Designing a nanobody against a Planctomycetota Hpt domain protein

The target is an Hpt domain protein from Planctomycetota: MNSAVAAKRVLVSQLLAEDADMRDIVEEFVAGLDARVAELRAAYDRLDWDNLAMFAHRLKGAGGSYGYPDIGRIGAALEADFRVRRGDNFGAAIAELDELVRAARAGLSVR

The starting nanobody, numbered sequentially along its chain: DVQLQASGGGSVQAGGSLRLSCVASQNIFKDYLPGWYRQVPGSQRERVALIIEDKISYAGSVEGRFTISRDNAKNSIYLQMNNLKPEDSAVYYCRATGDGDYWGQGTQVTVSS

Modelled complex:
Amino acid sequence: MNSAVAAKRVLVSQLLAEDADMRDIVEEFVAGLDARVAELRAAYDRLDWDNLAMFAHRLKGAGGSYGYPDIGRIGAALEADFRVRRGDNFGAAIAELDELVRAARAGLSVR
Amino acid sequence: DVQLQASGGGSVQAGGSLRLSCVASQNIFKDYLPGWYRQVPGSQRERVALIIEDKISYAGSVEGRFTISRDNAKNSIYLQMNNLKPEDSAVYYCRATGDGDYWGQGTQVTVSS
């Protein structure tokens, strides 16, 4: 696509880097990220602030746990917004999250 | 600011059992990756058991003998260690990993032949 400013981003899981035996579990997490994004979108379409805060909170924890701190930071920022019923940054956060999902998949091909 | 407190270590003879406990100062284990690690002097810490969402991962050397569990109401995780062997002697650390990385202070397990 027309992303003239950057090379393709690659994210390697810190958990996988620490322990190669965790590959299957990290791969399963990354494969499930599209579903987590979809549940955020569906809850946002309904303005379901309680579920939005819960889903964002879970994304915050899972991102860090599986070794993707950038995904965790997006979850934390979204959780903070949803707890006060703010959604101003949702579109931008989802766009960044979609890019991080692609980057995480690219990182699974490394080694 | 999260603090983890590990306890329950001690000395047992081979074949014995111990149960380790780890209490968090906050409700962290439902949303972070809880686990147990161990370290023998001169070696790196090694994974013993992890709870990852709805899955559990054990090191091969302890599978079938050790059981990790979680009690979210008590902000605690546990490690039931059965059929202990001298090579299980180590300092055992609980850990919670997420957007932060928190470790307990460790509890010594000593297994004599």
């Amino acid at each position: 696509m027309n992303s003239a400013v950057a090379a393709k981003r690659v994210l390697v899981s810190q958990l996988l880097a620490e322990d190669a035996d965790m590959r299957d579990i990290v791969e399963e997490f990354v494969a499930g990220l599209d579903a987590r994004v979809a549940e955020l979108r569906a809850a946002y379409d309904r303005l379901d602030w309680d579920n939005l805060a819960m889903f964002a909170h879970r994304l915050k924890g899972a991102g860090g746990s599986y070794g993707y701190p950038d995904i965790g930071r997006i979850g934390a920022a979204l959780e903070a917004d949803f707890r006060v019923r703010r959604g101003d940054n949702f579109g931008a956060a989802i766009a960044e999250l979609d890019e991080l999902v692609r980057a995480a998949r690219a990182g699974l091909s490394v080694r | 600011d999260v603090q983890l407190q590990a306890s329950g270590g001690g000395s047992v003879q081979a074949g014995g059992s111990l149960r380790l406990s780890c209490v968090a100062s906050q409700n962290i284990f439902k949303d972070y990756l809880p686990g147990w690690y161990r370290q023998v002097p001169g070696s790196q810490r090694e994974r013993v058991a992890l709870i990852i969402e709805d899955k559990i991962s054990y090191a091969g050397s302890v599978e079938g003998r050790f059981t990790i569990s979680r009690d979210n109401a008590k902000n605690s995780i546990y490690l039931q260690m059965n059929n202990l062997k001298p090579e299980d002697s180590a300092v055992y650390y609980c850990r919670a990993t997420g957007d932060g990385d928190y470790w307990g202070q460790g509890t010594q397990v000593t297994v004599s032949s």

All structures and outcomes here are computed predictions, and none has been tested in the lab.

Round 1. Leu33Phe + Ser57Ala + Thr97Lys is predicted to bind much more tightly than the starting nanobody. In CDR1, Phe33 still rests against the target's Ser65, though without the backbone hydrogen bond that leucine made. In CDR2, Ser57 only grazed the target's Met22 and Ile25, whereas Ala57 settles against Met22, a suitably nonpolar partner. In CDR3, Lys97 trades threonine's backbone hydrogen bond to Ser65 for a hydrogen bond to the target's Gln14. The binder's Ile52 also gains contact with Ser65. The mutations arrive together, so none can take the credit alone, and all three enter the working design.

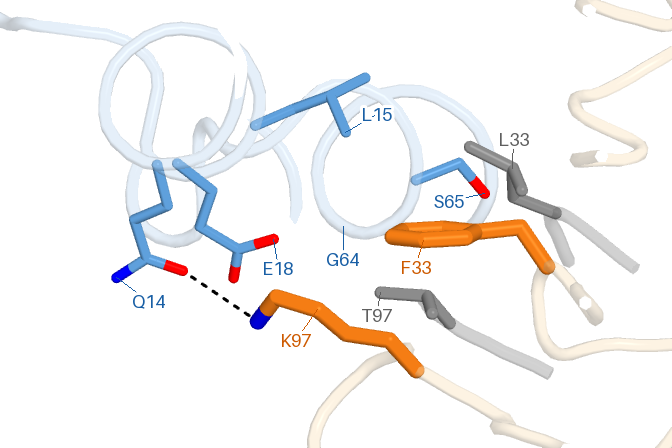
Leu33Phe and Thr97Lys near the target's Gln14, Glu18 and Ser65, with old side chains in gray, new ones in orange and target residues in blue. These views use one predicted model apiece and draw its polar contacts as dashes; the text counts only contacts that most of the models share.

Round 2. With Ile52Glu, predicted affinity decreases sharply. The CDR2 isoleucine lies against the target's Ser65 and Tyr66, and with glutamate in its place the nanobody cannot be positioned reliably. There are no new contacts to interpret, but a charged group is probably a poor substitute for a hydrocarbon beside an aromatic ring. Ile52 stays.

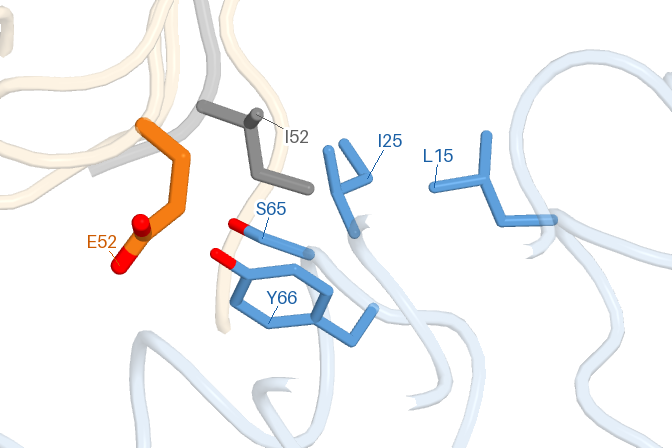
Ile52Glu with the target's Leu15, Ile25, Ser65 and Tyr66.

Round 3. Glu53Arg is computed to be strongly unfavorable. Glu53, in CDR2, forms a salt bridge with the target's Arg36, hydrogen bonds to Tyr66 and nestles against Ala62 and Tyr66. Arg53 instead pairs with the target's Glu28, and the nanobody binds in a different pose. The charge reversal likely turns attraction to Arg36 into repulsion, which the new salt bridge does not offset. The working design keeps its glutamate.

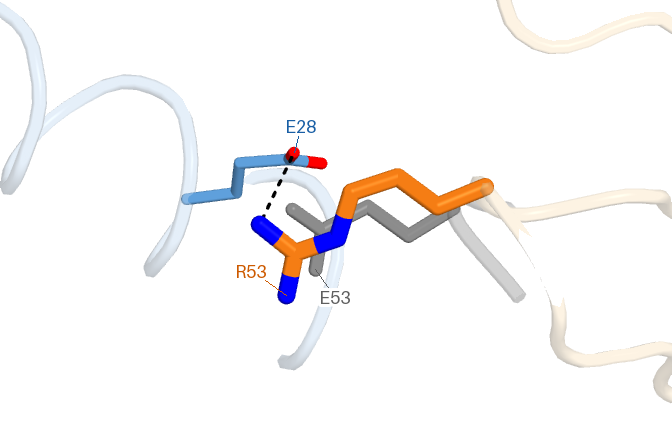
Glu53Arg and the target's Glu28, with the old binder overlaid on the new pose.

Round 4. Arg95Asn is predicted to impair binding. The CDR3 arginine makes a salt bridge with the target's Glu18, while asparagine finds no lasting partner. Being shorter and neutral, it presumably lacks both the reach and the charge for the job, and it is not adopted.

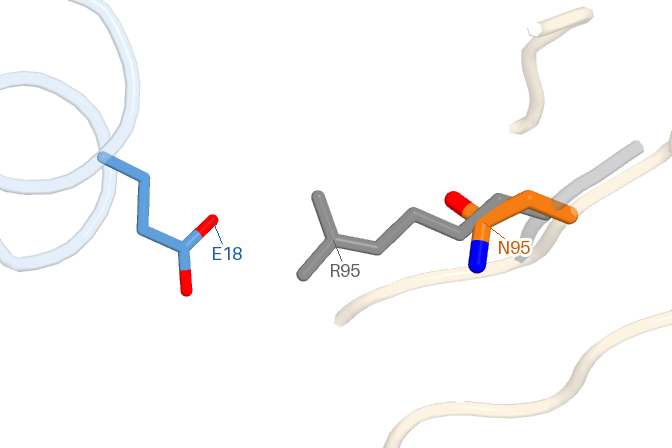
Arg95Asn beside the target's Glu18.

Round 5. The pair Phe33His + Ile52Trp is predicted to bind far more weakly. Both original residues touch the target's Ser65, and Ile52 also meets Tyr66. The variant has no dependable modelled pose. Tryptophan may be too bulky here, or histidine too polar, but the two effects cannot be separated. Neither mutation is kept.

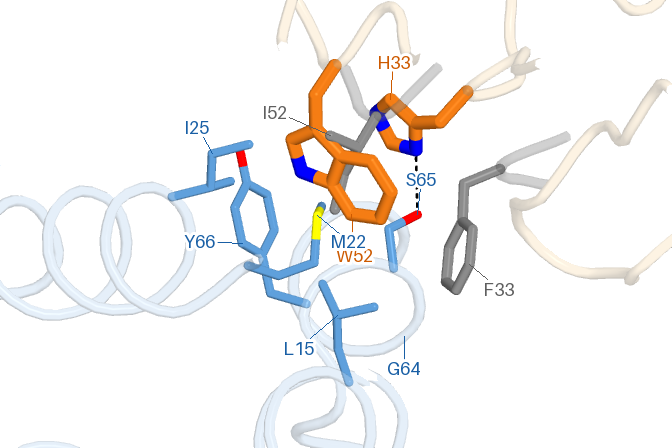
Ile52Trp and Phe33His among the target's Leu15, Met22, Ile25, Ser65 and Tyr66.

Round 6. Arg95Tyr is predicted to be very harmful. The salt bridge to the target's Glu18 disappears, tyrosine makes no consistent contact in its place, and the binder's Ile52 loses touch with the target's Ser65. A small neutral residue and a large one have now both fallen short, which suggests that the positive charge matters. Arg95 remains.

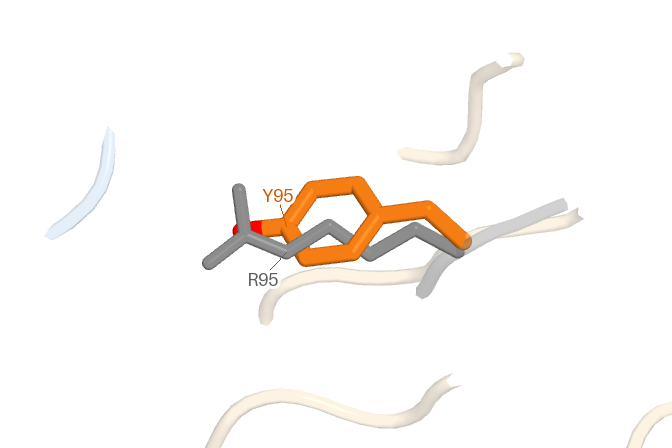
Arg95Tyr, with the old binder overlaid on the new pose and no target residue near enough to draw.

Round 7. Lys55Arg + Ala57Leu + Arg95Asn greatly decreases predicted affinity. In CDR2, Arg55 preserves lysine's salt bridge to the target's Glu28 but gives up its contact with Ile25. Leu57 reaches the target's Met22 and Ile25, where alanine met only Met22, and Asn95 again leaves Glu18 without its salt bridge. The drop is larger than with Arg95Asn alone, so one or both CDR2 mutations probably add a cost, despite leucine's wider contact. All three are discarded.

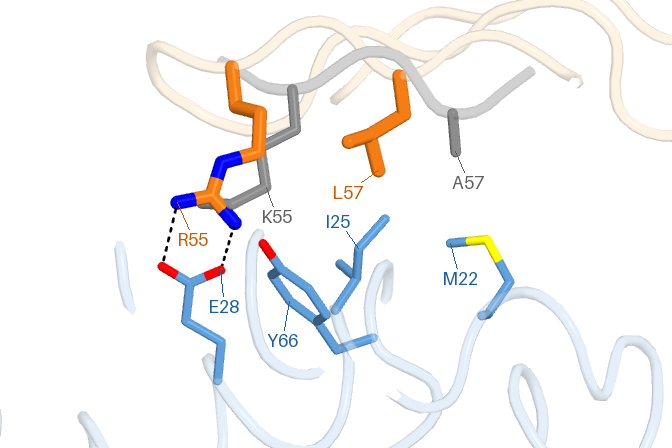
Lys55Arg and Ala57Leu with the target's Met22, Ile25, Glu28 and Tyr66.

Round 8. For Phe33Ser + Ile52His + Glu53Trp, the prediction is much weaker binding. These mutations replace the nonpolar side chains that meet the target's Ser65 and Tyr66 and remove the charge that pairs with its Arg36. No trustworthy arrangement of the complex emerges, so the loss cannot be pinned on any one of them. The working design is unchanged.

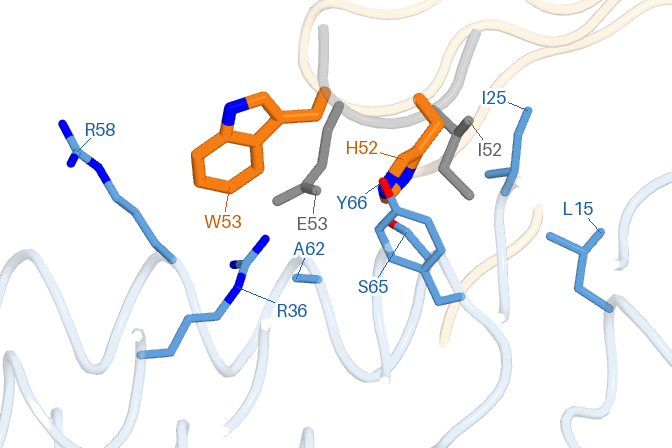
Ile52His and Glu53Trp near the target's Arg36, Ala62, Ser65 and Tyr66, with the variant overlaid on the earlier design's pose.

Round 9. Asp99Ile is predicted to improve binding. In the working design, this CDR3 aspartate has no persistent contact with the target, whereas isoleucine lies against the target's Lys60, Gly72 and Arg73. An acid might seem the natural partner for lysine and arginine, but both have long hydrocarbon stems, and glycine leaves the neighboring surface open. That plausibly makes a good seat for a nonpolar side chain. Ile99 joins the working design.

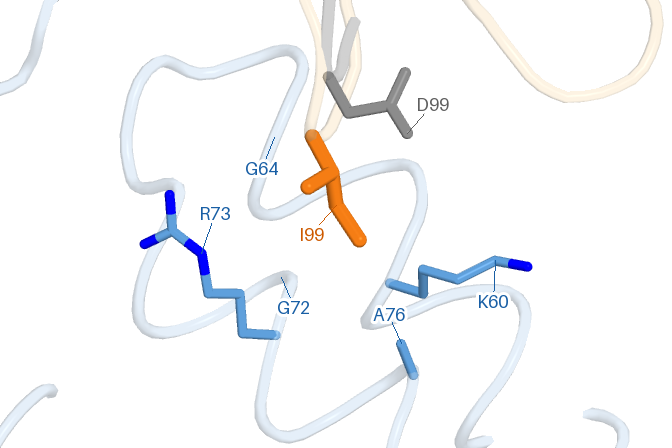
Asp99Ile with the target's Lys60, Gly64, Gly72, Arg73 and Ala76.

Round 10. Ala57Val is predicted to be harmless, leaving affinity about the same. Valine touches the target's Met22 just as alanine does and picks up no new partner. The site appears to tolerate a little more bulk without rewarding it, so Ala57 is retained.

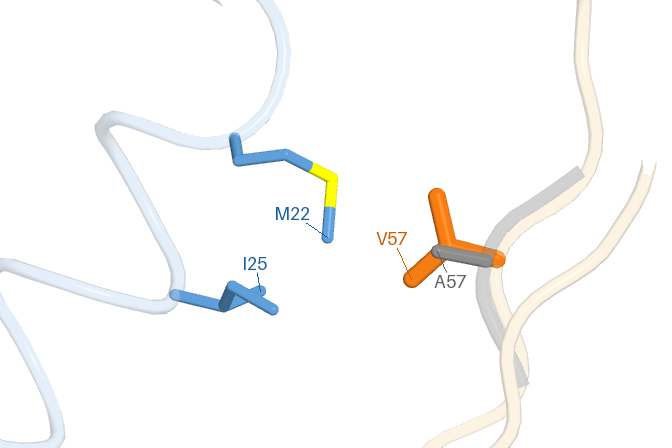
Ala57Val next to the target's Met22 and Ile25.

Round 11. Tyr32Phe + Phe33Leu is computed to be highly unfavorable. In CDR1, Tyr32 has no regular target contact, and Phe32 only brushes the target's Ser65. Leu33 sits against Ser65 and restores the backbone hydrogen bond to it. Over in CDR2, however, Ile52 loses contact with Ser65, and Lys55 with the target's Ile25. Those losses hint at a shift in how the nanobody sits, though the local contacts do not explain so large a drop. The pair is set aside.

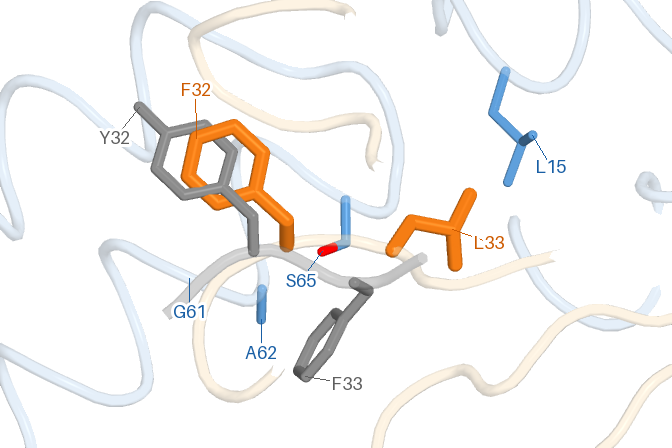
Phe33Leu and Tyr32Phe near the target's Leu15, Gly61, Ala62 and Ser65.

Round 12. The Lys97Ser variant is predicted to bind more weakly. In the current working design, Lys97 hydrogen bonds to the target's Gln14 and, through a backbone interaction, to Ser65. Serine keeps the backbone bond but loses Gln14, and the binder's Ile99 slips away from the target's Arg73. Lysine's long reach to Gln14 is the likely advantage, and Lys97 stays.

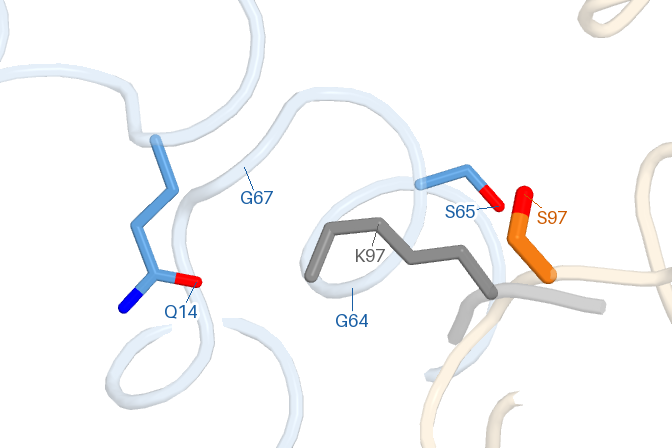
Lys97Ser with the target's Gln14, Gly64, Ser65 and Gly67.

Round 13. With Phe33Leu + Pro34Val, predicted affinity increases. Leu33 regains the backbone hydrogen bond to the target's Ser65 and now lies against Leu15 as well as Ser65. Elsewhere on the binder, framework Arg47 gains a salt bridge to the target's Asp21 and CDR2 Leu50 meets Met22, while Ile99 loses Arg73. Position 34 makes no sustained target contact as either proline or valine, so its influence is probably indirect, perhaps through freeing the CDR1 backbone from proline's ring. Phe33Leu was also part of the large predicted loss in round 11, so its value seems to depend on its neighbors. Both mutations are carried forward.

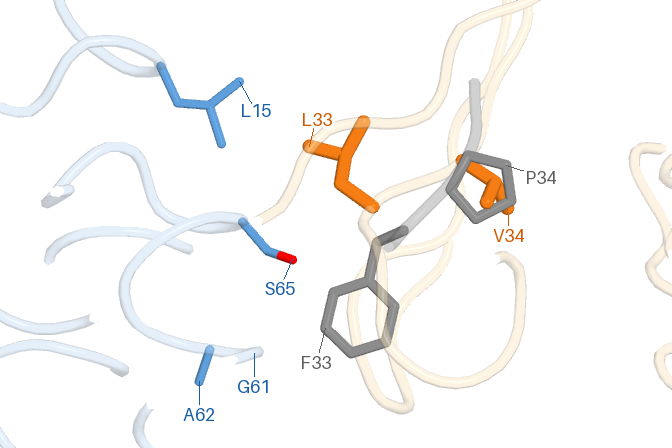
Phe33Leu and Pro34Val near the target's Leu15, Gly61, Ala62 and Ser65.

Round 14. Tyr32Phe + Lys97Val + Ile99Asp is predicted to be harmful. Position 32 skims the target's Ser65 with either ring. Val97 loses the hydrogen bonds to the target's Gln14 and Ser65, retaining only faint contact with Gly64 and Ser65. Asp99 fails to hold isoleucine's contacts with the target's Lys60 and Gly72. The CDR3 losses fit rounds 9 and 12, although this combination cannot apportion the cost. None of the mutations is kept.

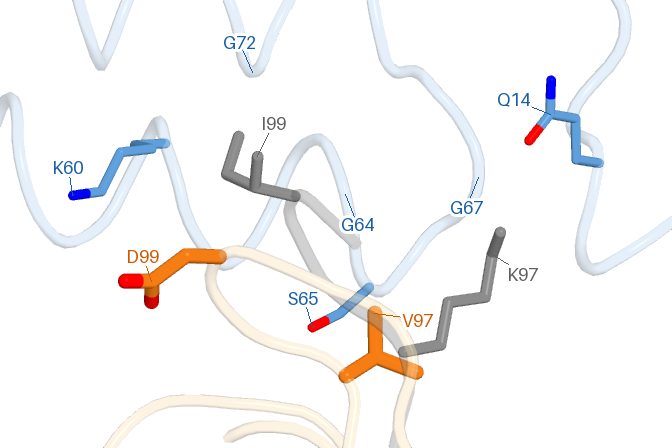
Lys97Val and Ile99Asp with the target's Gln14, Lys60, Gly64, Ser65 and Gly72.

Round 15. Ile52Arg + Arg95Asn + Lys97Leu is predicted to impair binding severely. The replaced side chains supplied contact with the target's Ser65 and Tyr66, the salt bridge to Glu18 and the hydrogen bond to Gln14, respectively. Without them, the nanobody's placement is too uncertain to read. Each position has already proved sensitive when mutated alone, so the damage may well be shared. The working design stands.

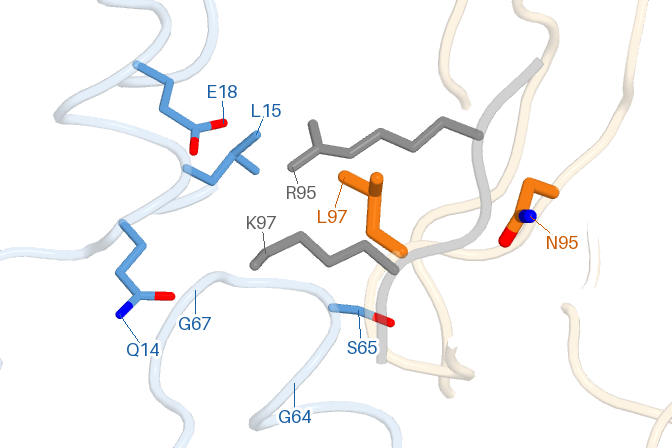
Lys97Leu and Arg95Asn near the target's Gln14, Leu15, Glu18 and Ser65.

Round 16. Lys97Val + Ile99Asp decreases predicted affinity. Val97 keeps the backbone hydrogen bond to the target's Ser65 but loses Gln14, and Asp99 touches the target's Lys60 but not Gly72. A new hydrogen bond from the binder's Tyr37 to the target's Glu18 does not appear to compensate. The outcome resembles round 14, suggesting that Tyr32Phe added little there, and these mutations are dropped too.

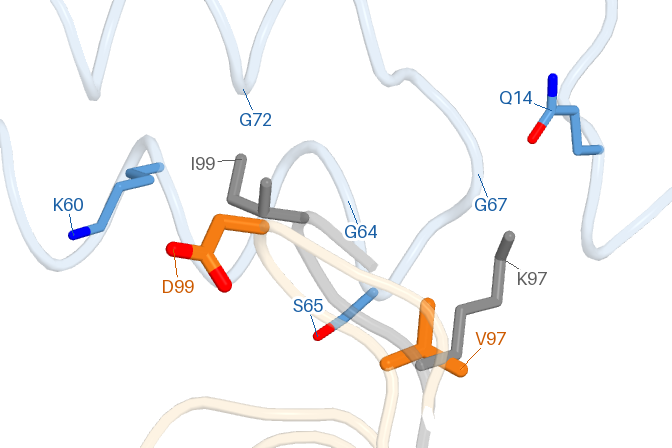
Lys97Val and Ile99Asp alongside the target's Gln14, Lys60, Ser65, Gly67 and Gly72.

The best design overall is the one from round 13, which has a confidently modelled interface and is predicted to bind much more tightly than the start. It carries Pro34Val + Ser57Ala + Thr97Lys + Asp99Ile, with position 33 back at its original leucine.

Its sequence is: DVQLQASGGGSVQAGGSLRLSCVASQNIFKDYLVGWYRQVPGSQRERVALIIEDKIAYAGSVEGRFTISRDNAKNSIYLQMNNLKPEDSAVYYCRAKGIGDYWGQGTQVTVSS

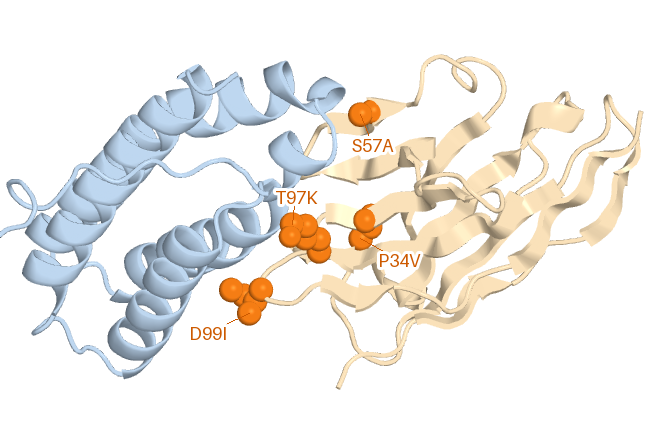
The whole final complex, with the target in pale blue, the binder in pale orange and the side chains that differ from the start as orange spheres.

For this largely helical site, the predictions favor nonpolar contacts backed by well-matched polar ones. Single mutations give the clearest support for the binder's Ile52 against the target's Ser65 and Tyr66, acidic Glu53 facing Arg36, and basic Arg95 facing Glu18. They also favor long, polar Lys97 reaching the target's Gln14, and nonpolar Ile99 over Lys60 and Gly72. At binder position 57, either alanine or valine suits the target's Met22.

The binder's Leu33, against the target's Leu15 and Ser65, is favored together with Val34. The modelled interface also uses the binder's Asp31 with the target's His57, Arg47 with Asp19 and Asp21, Leu50 with Met22, and Lys55 with Ile25 and Glu28, though none of these was tested alone.

The predictions argue against reversing the charge at binder position 53, neutralizing 95, shortening 97 or returning to aspartate at 99. Charged or bulky replacements at 52 also look best avoided: every variant that changed this isoleucine lost a reliable pose, although only glutamate was tried by itself.